# Mutations at the interface between a minibinder and a PKD domain-containing protein

The starting design was an 82-residue minibinder that lay against a bacterial PKD domain-containing protein. All structures and binding changes described here came from computation, not laboratory measurement.

Target sequence: MQVVTLADIARFRPTAGVQRMEPDGWVVVGLPANFYALVDPQVVPGELLGQPADVRFTPVSWHWDYGDGASATRATKGGTWAGLGLREFDATPTSHVYRSPGDYTVRLSIRYRAEYRIGGGAFVPIAGTIVLPANELRITAGGAKTVLVDRDCTVAPRGPGC

Starting binder sequence: MDFEYESKDYRVRARMEQVGDRYRLRLTLTDKDPKPDRPLAVLVFDYIRSEEQAEKAAKMLIKLFLRKLASRDHETSVDVEV

Backbone model:
């Protein structure tokens, strides 16, 4: 009996995962930016060894490259602040803090395990994993400052708050 | 473009200005109660790519700004790291 490998299922293609972020497209330097993924287990029908078959792809890890020299491998796809019961700009299991203003490209790779079945049988694990990219995000990180206004506008008419 | 938001205790005016090929958002906080003419604080946020992004950012940053001010005891400064 032949063992089914990742090469044997090369024609089965899961739908690409999608990364998103909050805030959408912009980041405050020094505050968490919430990156998360939209991806679920998928069953893809096809033909394997000359027979009708299904392959189930299950995401198992999420690798973010944040574009600022930092990267992280996460165990969860994350979610929105609201979906996690958090306030905007709270840290999340998949958030990142940028330390410098600039433009960054954020890349996500999702690792999947695969299982197959032929006919109506039970799914059988396939050794190994596959890594597939999601969309890129191009983001702008900006600095923010708060200045208390203690100057008289008559003295400094172009000052903050005037 | 200017716009304004009110909370229970404060009024925030947002002003956007173009700086080179980017936008700067300036939020000016004033007290709604009998001293409305004196600003209490100004928040400046730089490096916004577009006018549309600036409007969305202003709405979120106003909420954040007011939240941080409400959580302070007697400090009058709110720092967001650059």

The binder's fourth strand paired with a target strand, its V42, V44 and D46 forming backbone hydrogen bonds to V147, K145 and G143. From that strand, F45 rested against the target's W26 and V28. The binder's first helix covered the target's W26 and F89 using Q53, A57, M60, L61 and L64. Salt bridges joined binder R22 and R49 to target D103, and binder K63 to target E88. Each mutant was built from, and compared with, the best design so far, called the baseline.

## 1. L to M at position 61

The binder's L61, in the first helix, packed against target W26. Methionine was expected to leave binding as it was, and was not retained. It kept the W26 contact and also reached target V28, suggesting that one flexible hydrophobic side chain could stand in for another here.

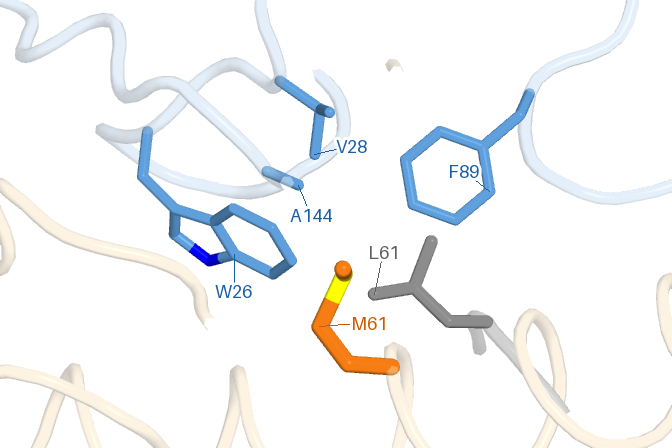
L to M at position 61 beside target W26, V28, F89 and A144, with the old side chain in gray, the new one in orange and target residues in blue. In every panel, a dashed line is a polar contact in that particular model; some don't hold up in repeat predictions, and the text doesn't count them.

## 2. P to T at position 39

The binder's P39, in a loop before the fourth strand, only grazed target V149. Against the baseline, threonine was predicted to be equivalent and was set aside. It brushed target V149 and G161, contacts probably too light to matter.

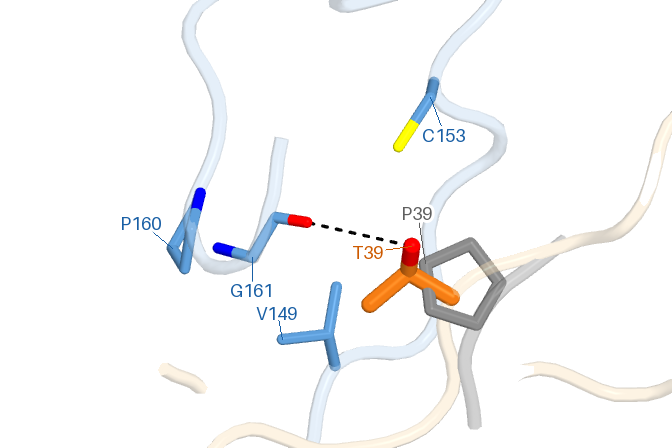
P to T at position 39, with target V149, C153, P160 and G161.

## 3. D to Q at position 79

The binder's D79, near the C terminus, had no lasting contact with the target. Glutamine made no predicted difference to complex formation, and the baseline stood. The longer, neutral side chain only skimmed target L148.

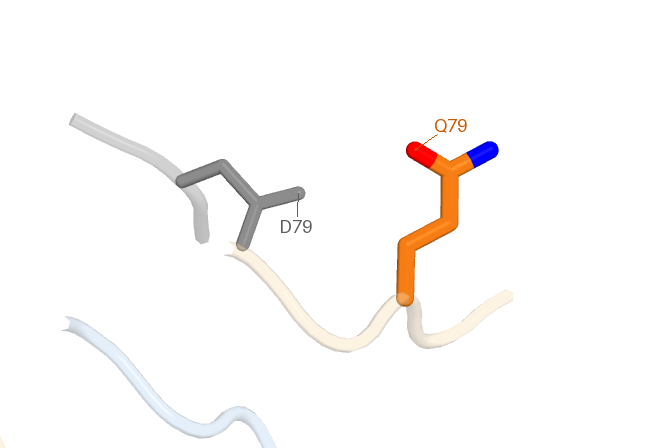
D to Q at position 79, with the old binder overlaid on the new pose and no target residue near enough to draw.

## 4. L to E at position 61

Glutamate replaced the helix leucine that lay against target W26. The computed verdict was a large impairment of binding, and the mutation was discarded. The binder could no longer be placed on the target with confidence. Since methionine had been tolerated, the likely cause was the cost of burying a charge among hydrophobic side chains.

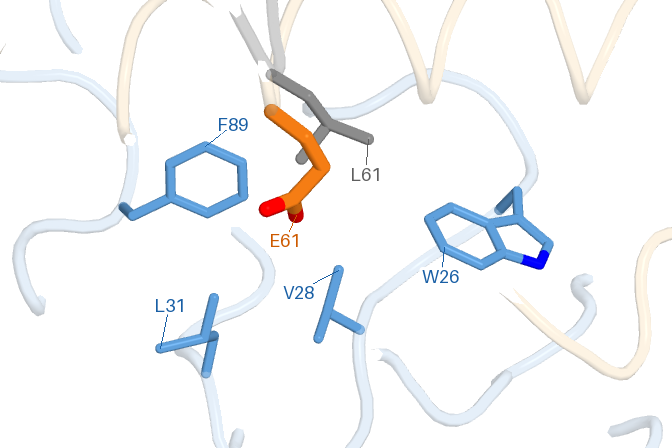
L to E at position 61, with target W26, V28, L31 and F89.

## 5. D to T at position 79

Threonine replaced the loop aspartate that made no steady contact with the target. The mutant was classed as neutral for predicted affinity and was not kept. T79 found no stable partner either, so both substitutions pointed to a position outside the working interface.

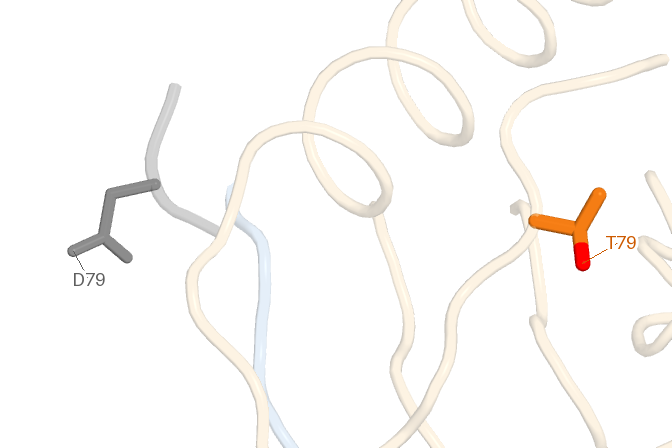
D to T at position 79, with the old binder overlaid on the new pose and no target residue within drawing range.

## 6. V to M at position 42 and F to Q at position 45

In the binder's fourth strand, V42 made a backbone hydrogen bond to target V147, while F45 lay against target W26, V28 and G142 to A144. With both mutations, modelled binding came out about equal to the baseline, which was kept. M42 preserved the backbone bond. Q45 packed only against V28 but hydrogen-bonded to the backbone of G142, perhaps compensating for the lost aromatic surface.

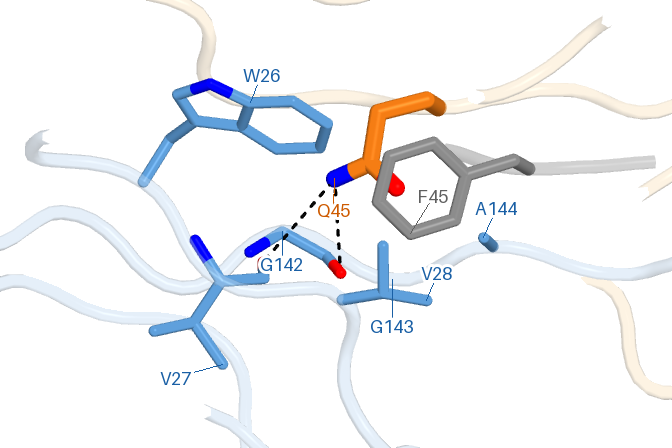
F to Q at position 45, with target W26, V27, V28, G142, G143 and A144.

## 7. M to H at position 60

The binder's M60, in the first helix, packed against target P23, W26, E88 and F89. Histidine was not expected to alter binding and was not adopted. It kept all these contacts except P23 and hydrogen-bonded to E88, while the salt bridge from binder K63 to E88 disappeared. One polar interaction may simply have replaced another.

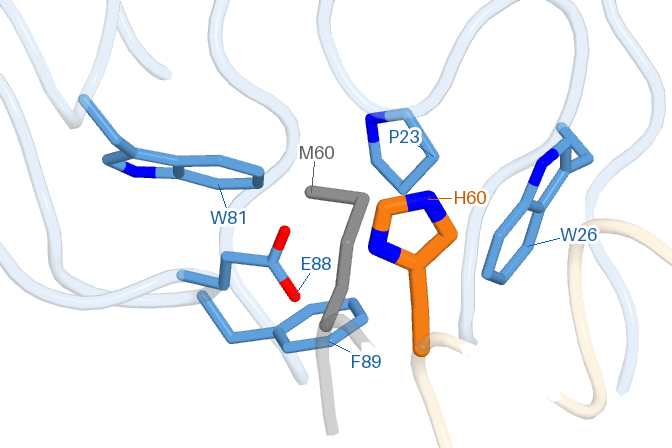
M to H at position 60, with target P23, W26, W81, E88 and F89.

## 8. Y to K at position 47

The binder's Y47, in the fourth strand, rested on target P101 and G142. The lysine mutant was on a par with the baseline in predicted binding and was dropped. K47 hardly reached target T140, while binder L43 gained packing against target T146. The tyrosine ring therefore seemed dispensable.

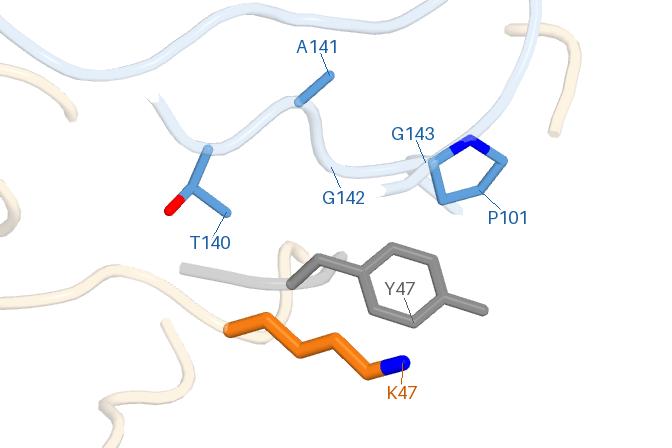
Y to K at position 47, with target P101, T140, A141, G142 and G143.

## 9. A to G at position 57

The binder's A57 set its methyl group against target W26. Glycine brought a predicted loss in complex formation and was rejected. G57 only brushed target P23, W26 and F89. Some new contacts formed nearby, but binder M60 lost its packing on W26, and F45 its packing on G142 and G143. Removing the methyl probably loosened the fit around the tryptophan, and glycine also tends to destabilize helices.

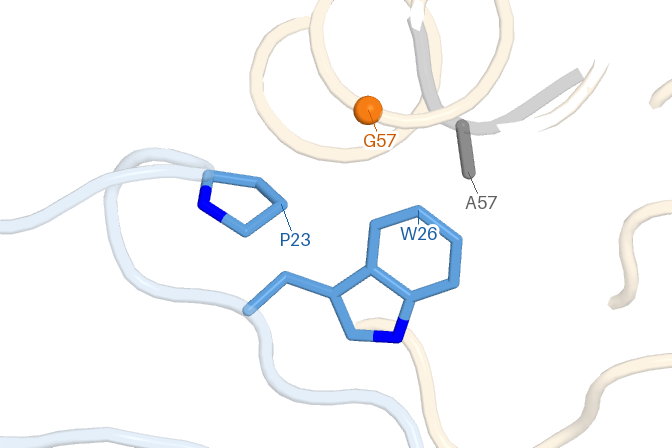
A to G at position 57, with target P23 and W26.

## 10. D to L at position 46 and K to H at position 63

The binder's D46 formed a backbone hydrogen bond with target G143, and its K63 a salt bridge with target E88. The computed verdict on the pair was no change in binding, so the baseline remained. L46 only grazed target G142, and H63 had no steady partner. Both original interactions had gone, suggesting that neither was essential.

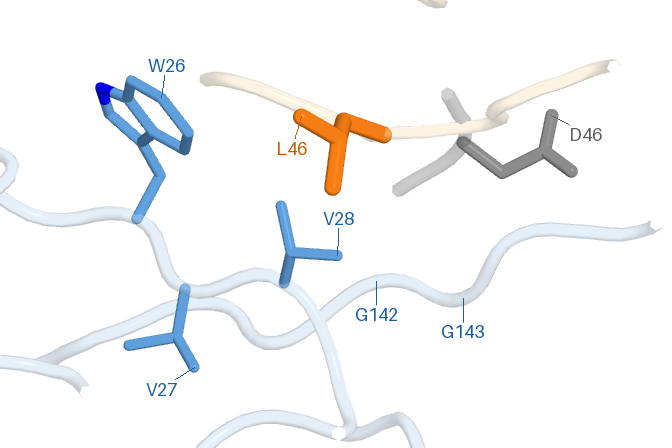
D to L at position 46, with target W26, V27, V28, G142 and G143.

## 11. Y to F at position 47 and M to L at position 60

The binder's Y47 touched target P101 and G142, and its M60 touched P23, W26, E88 and F89. This mutant was predicted to be affinity-neutral and was not carried forward. L60 kept the methionine's partners. The pose shifted, however, and F47 settled against target W26, V27 and G142 as binder F45 left W26, V28 and G142. One ring had apparently taken over much of the other's role.

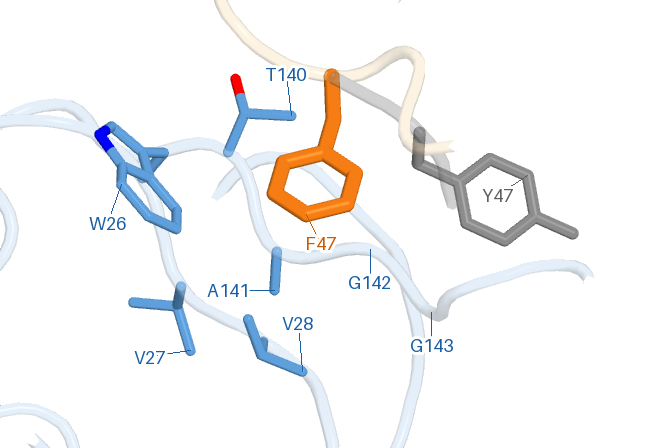
Y to F at position 47, with target W26, V27, V28 and T140 to G143.

## 12. V to T at position 44 and M to V at position 60

The binder's V44 paired through its backbone with target K145, while M60 spanned target P23, W26, E88 and F89. With the two mutations, predicted binding roughly matched the baseline, which stayed in place. T44 held the backbone bond. The shorter V60 still touched W26 and F89 but no longer packed against P23 or E88.

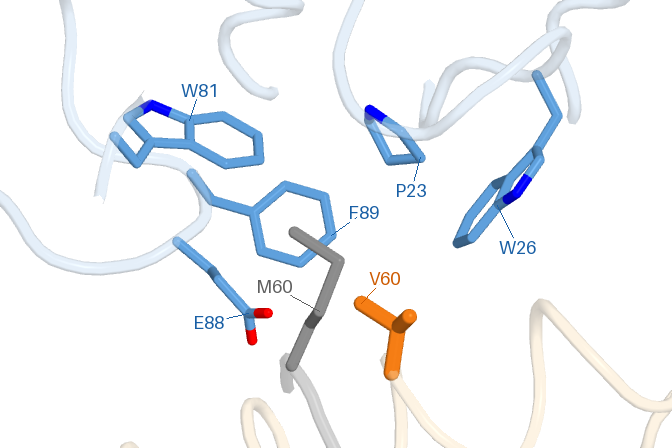
M to V at position 60, with target P23, W26, W81, E88 and F89.

## 13. V to T at position 44

Here the strand valine opposite target K145 was changed alone. Threonine was expected to improve binding, and this mutant became the baseline. The backbone bond persisted, binder T28 and P39 gained packing against target G161 and C153 respectively, and binder Y47 left G142. Threonine keeps valine's strand-favoring branched shape while adding a hydroxyl, but its own contacts did not explain the gain. In the preceding mutant, valine at position 60 may have cancelled the benefit.

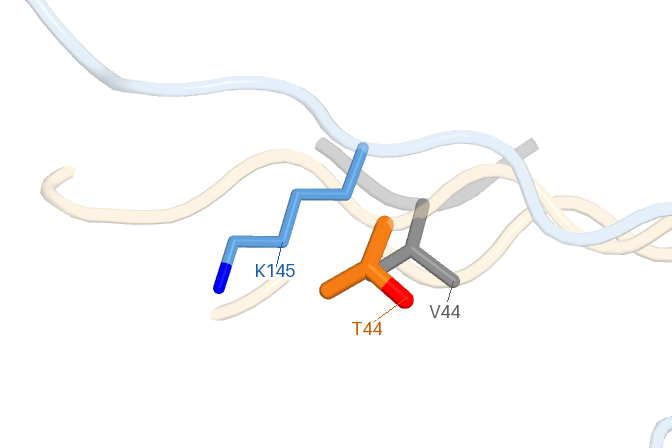
V to T at position 44, with target K145.

## 14. T to Y at position 30 and Y to N at position 47

The binder's T30, in the third strand, had no steady target contact, and its Y47 now lay against target P101, G102 and T140. Relative to the baseline, predicted binding was far stronger, and both mutations were carried forward. Y30 made no steady contact either, whereas N47 hydrogen-bonded to the backbone of target A141. The pose shifted, bringing binder F45 onto target V27 and removing contacts with target C153, P160 and G161. A short amide may suit this stretch of backbone better than tyrosine, lysine or phenylalanine, but neither mutation was tested alone, so the credit could not be assigned.

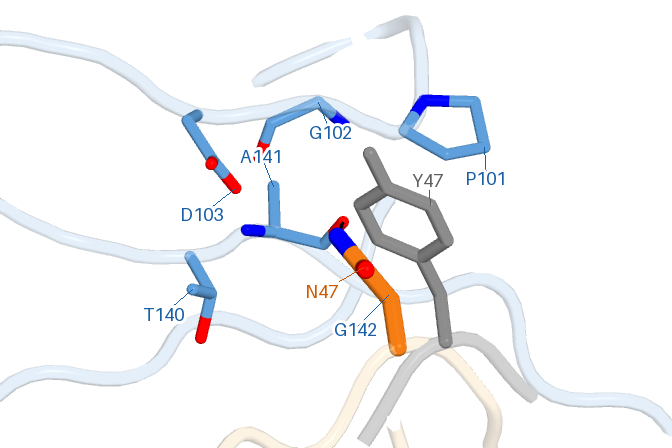
Y to N at position 47, with target P101, G102, D103, T140, A141 and G142.

## 15. V to I at position 42 and R to Y at position 67

The binder's V42 paired with target V147, and its R67, in the first helix, packed against the like-charged target R87. The mutations had no predicted consequence for complex formation and were not kept. I42 retained the backbone bond and added packing on target V149, while Y67 lay against R87 without a positive charge. Any repulsion between the arginines had probably been minor.

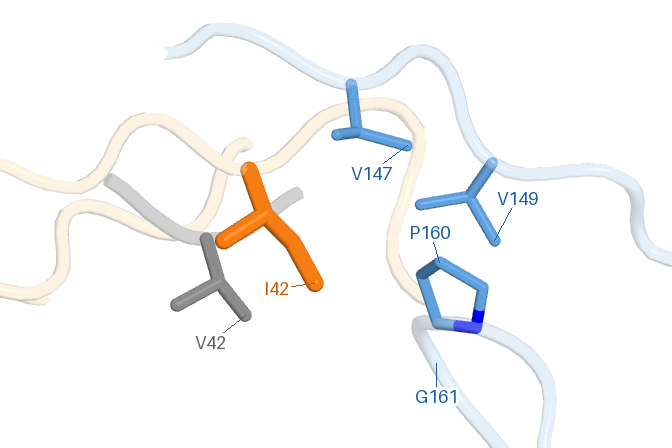
V to I at position 42, with target V147, V149, P160 and G161.

## 16. Q to M at position 53

The binder's Q53, in the first helix, packed against target W26. For methionine, the modelled verdict was unchanged binding, and the baseline was retained. M53 made the same contact, and binder R49 regained its salt bridge to target D103. A long side chain, polar or not, seemed sufficient here.

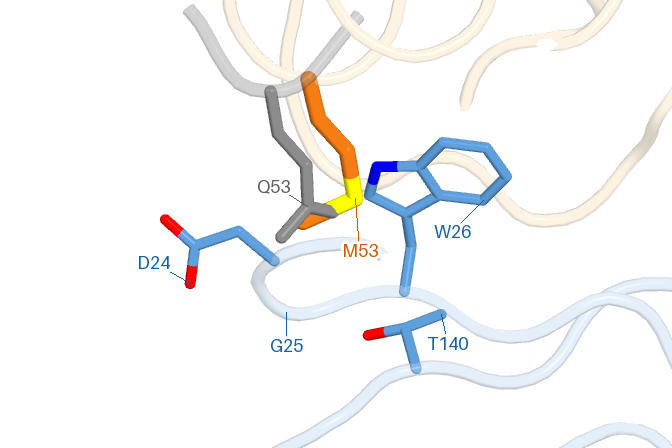
Q to M at position 53, with target D24, G25, W26 and T140.

## The best design and the preferences of the target

The best design was mutant 14, which carried T to Y at position 30, V to T at position 44 and Y to N at position 47. It had a confidently modelled interface and was predicted to bind far better than the starting design.

Final binder sequence: MDFEYESKDYRVRARMEQVGDRYRLRLTLYDKDPKPDRPLAVLTFDNIRSEEQAEKAAKMLIKLFLRKLASRDHETSVDVEV

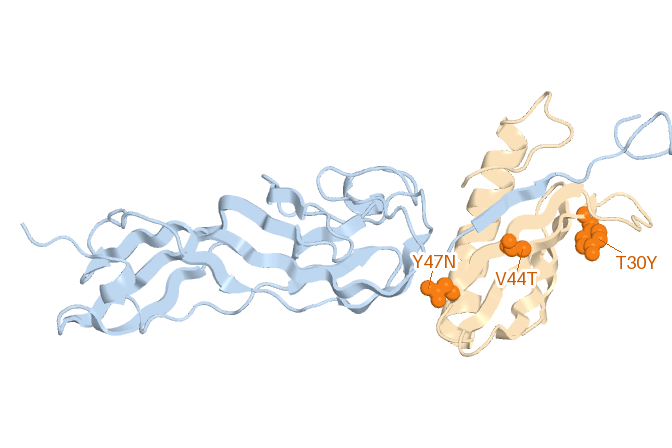
The final complex, with the target in pale blue, the binder in pale orange and the side chains that differ from the start as orange spheres.

The predictions favored a binder that paired with the target's strand, through backbone bonds from binder positions 40, 42, 44 and 46 to target V149, V147, K145 and G143. Position 42 accepted valine, isoleucine or methionine, and position 44 did better with threonine than valine. Asparagine at 47, bonded to the backbone of target A141, was favored in combination with tyrosine at 30.

The predictions also favored close cover of target W26 and F89 by the binder's helix: alanine at 57, leucine or methionine at 61, and a side chain at 60 large enough to touch both rings. Binder F45 and L64 completed this patch, although glutamine at 45 was tolerated in a double mutant. Changes at binder positions 39, 53, 63, 67 and 79 offered no predicted gain. The substitutions to avoid lay within the hydrophobic patch: glycine at 57 and, above all, glutamate at 61.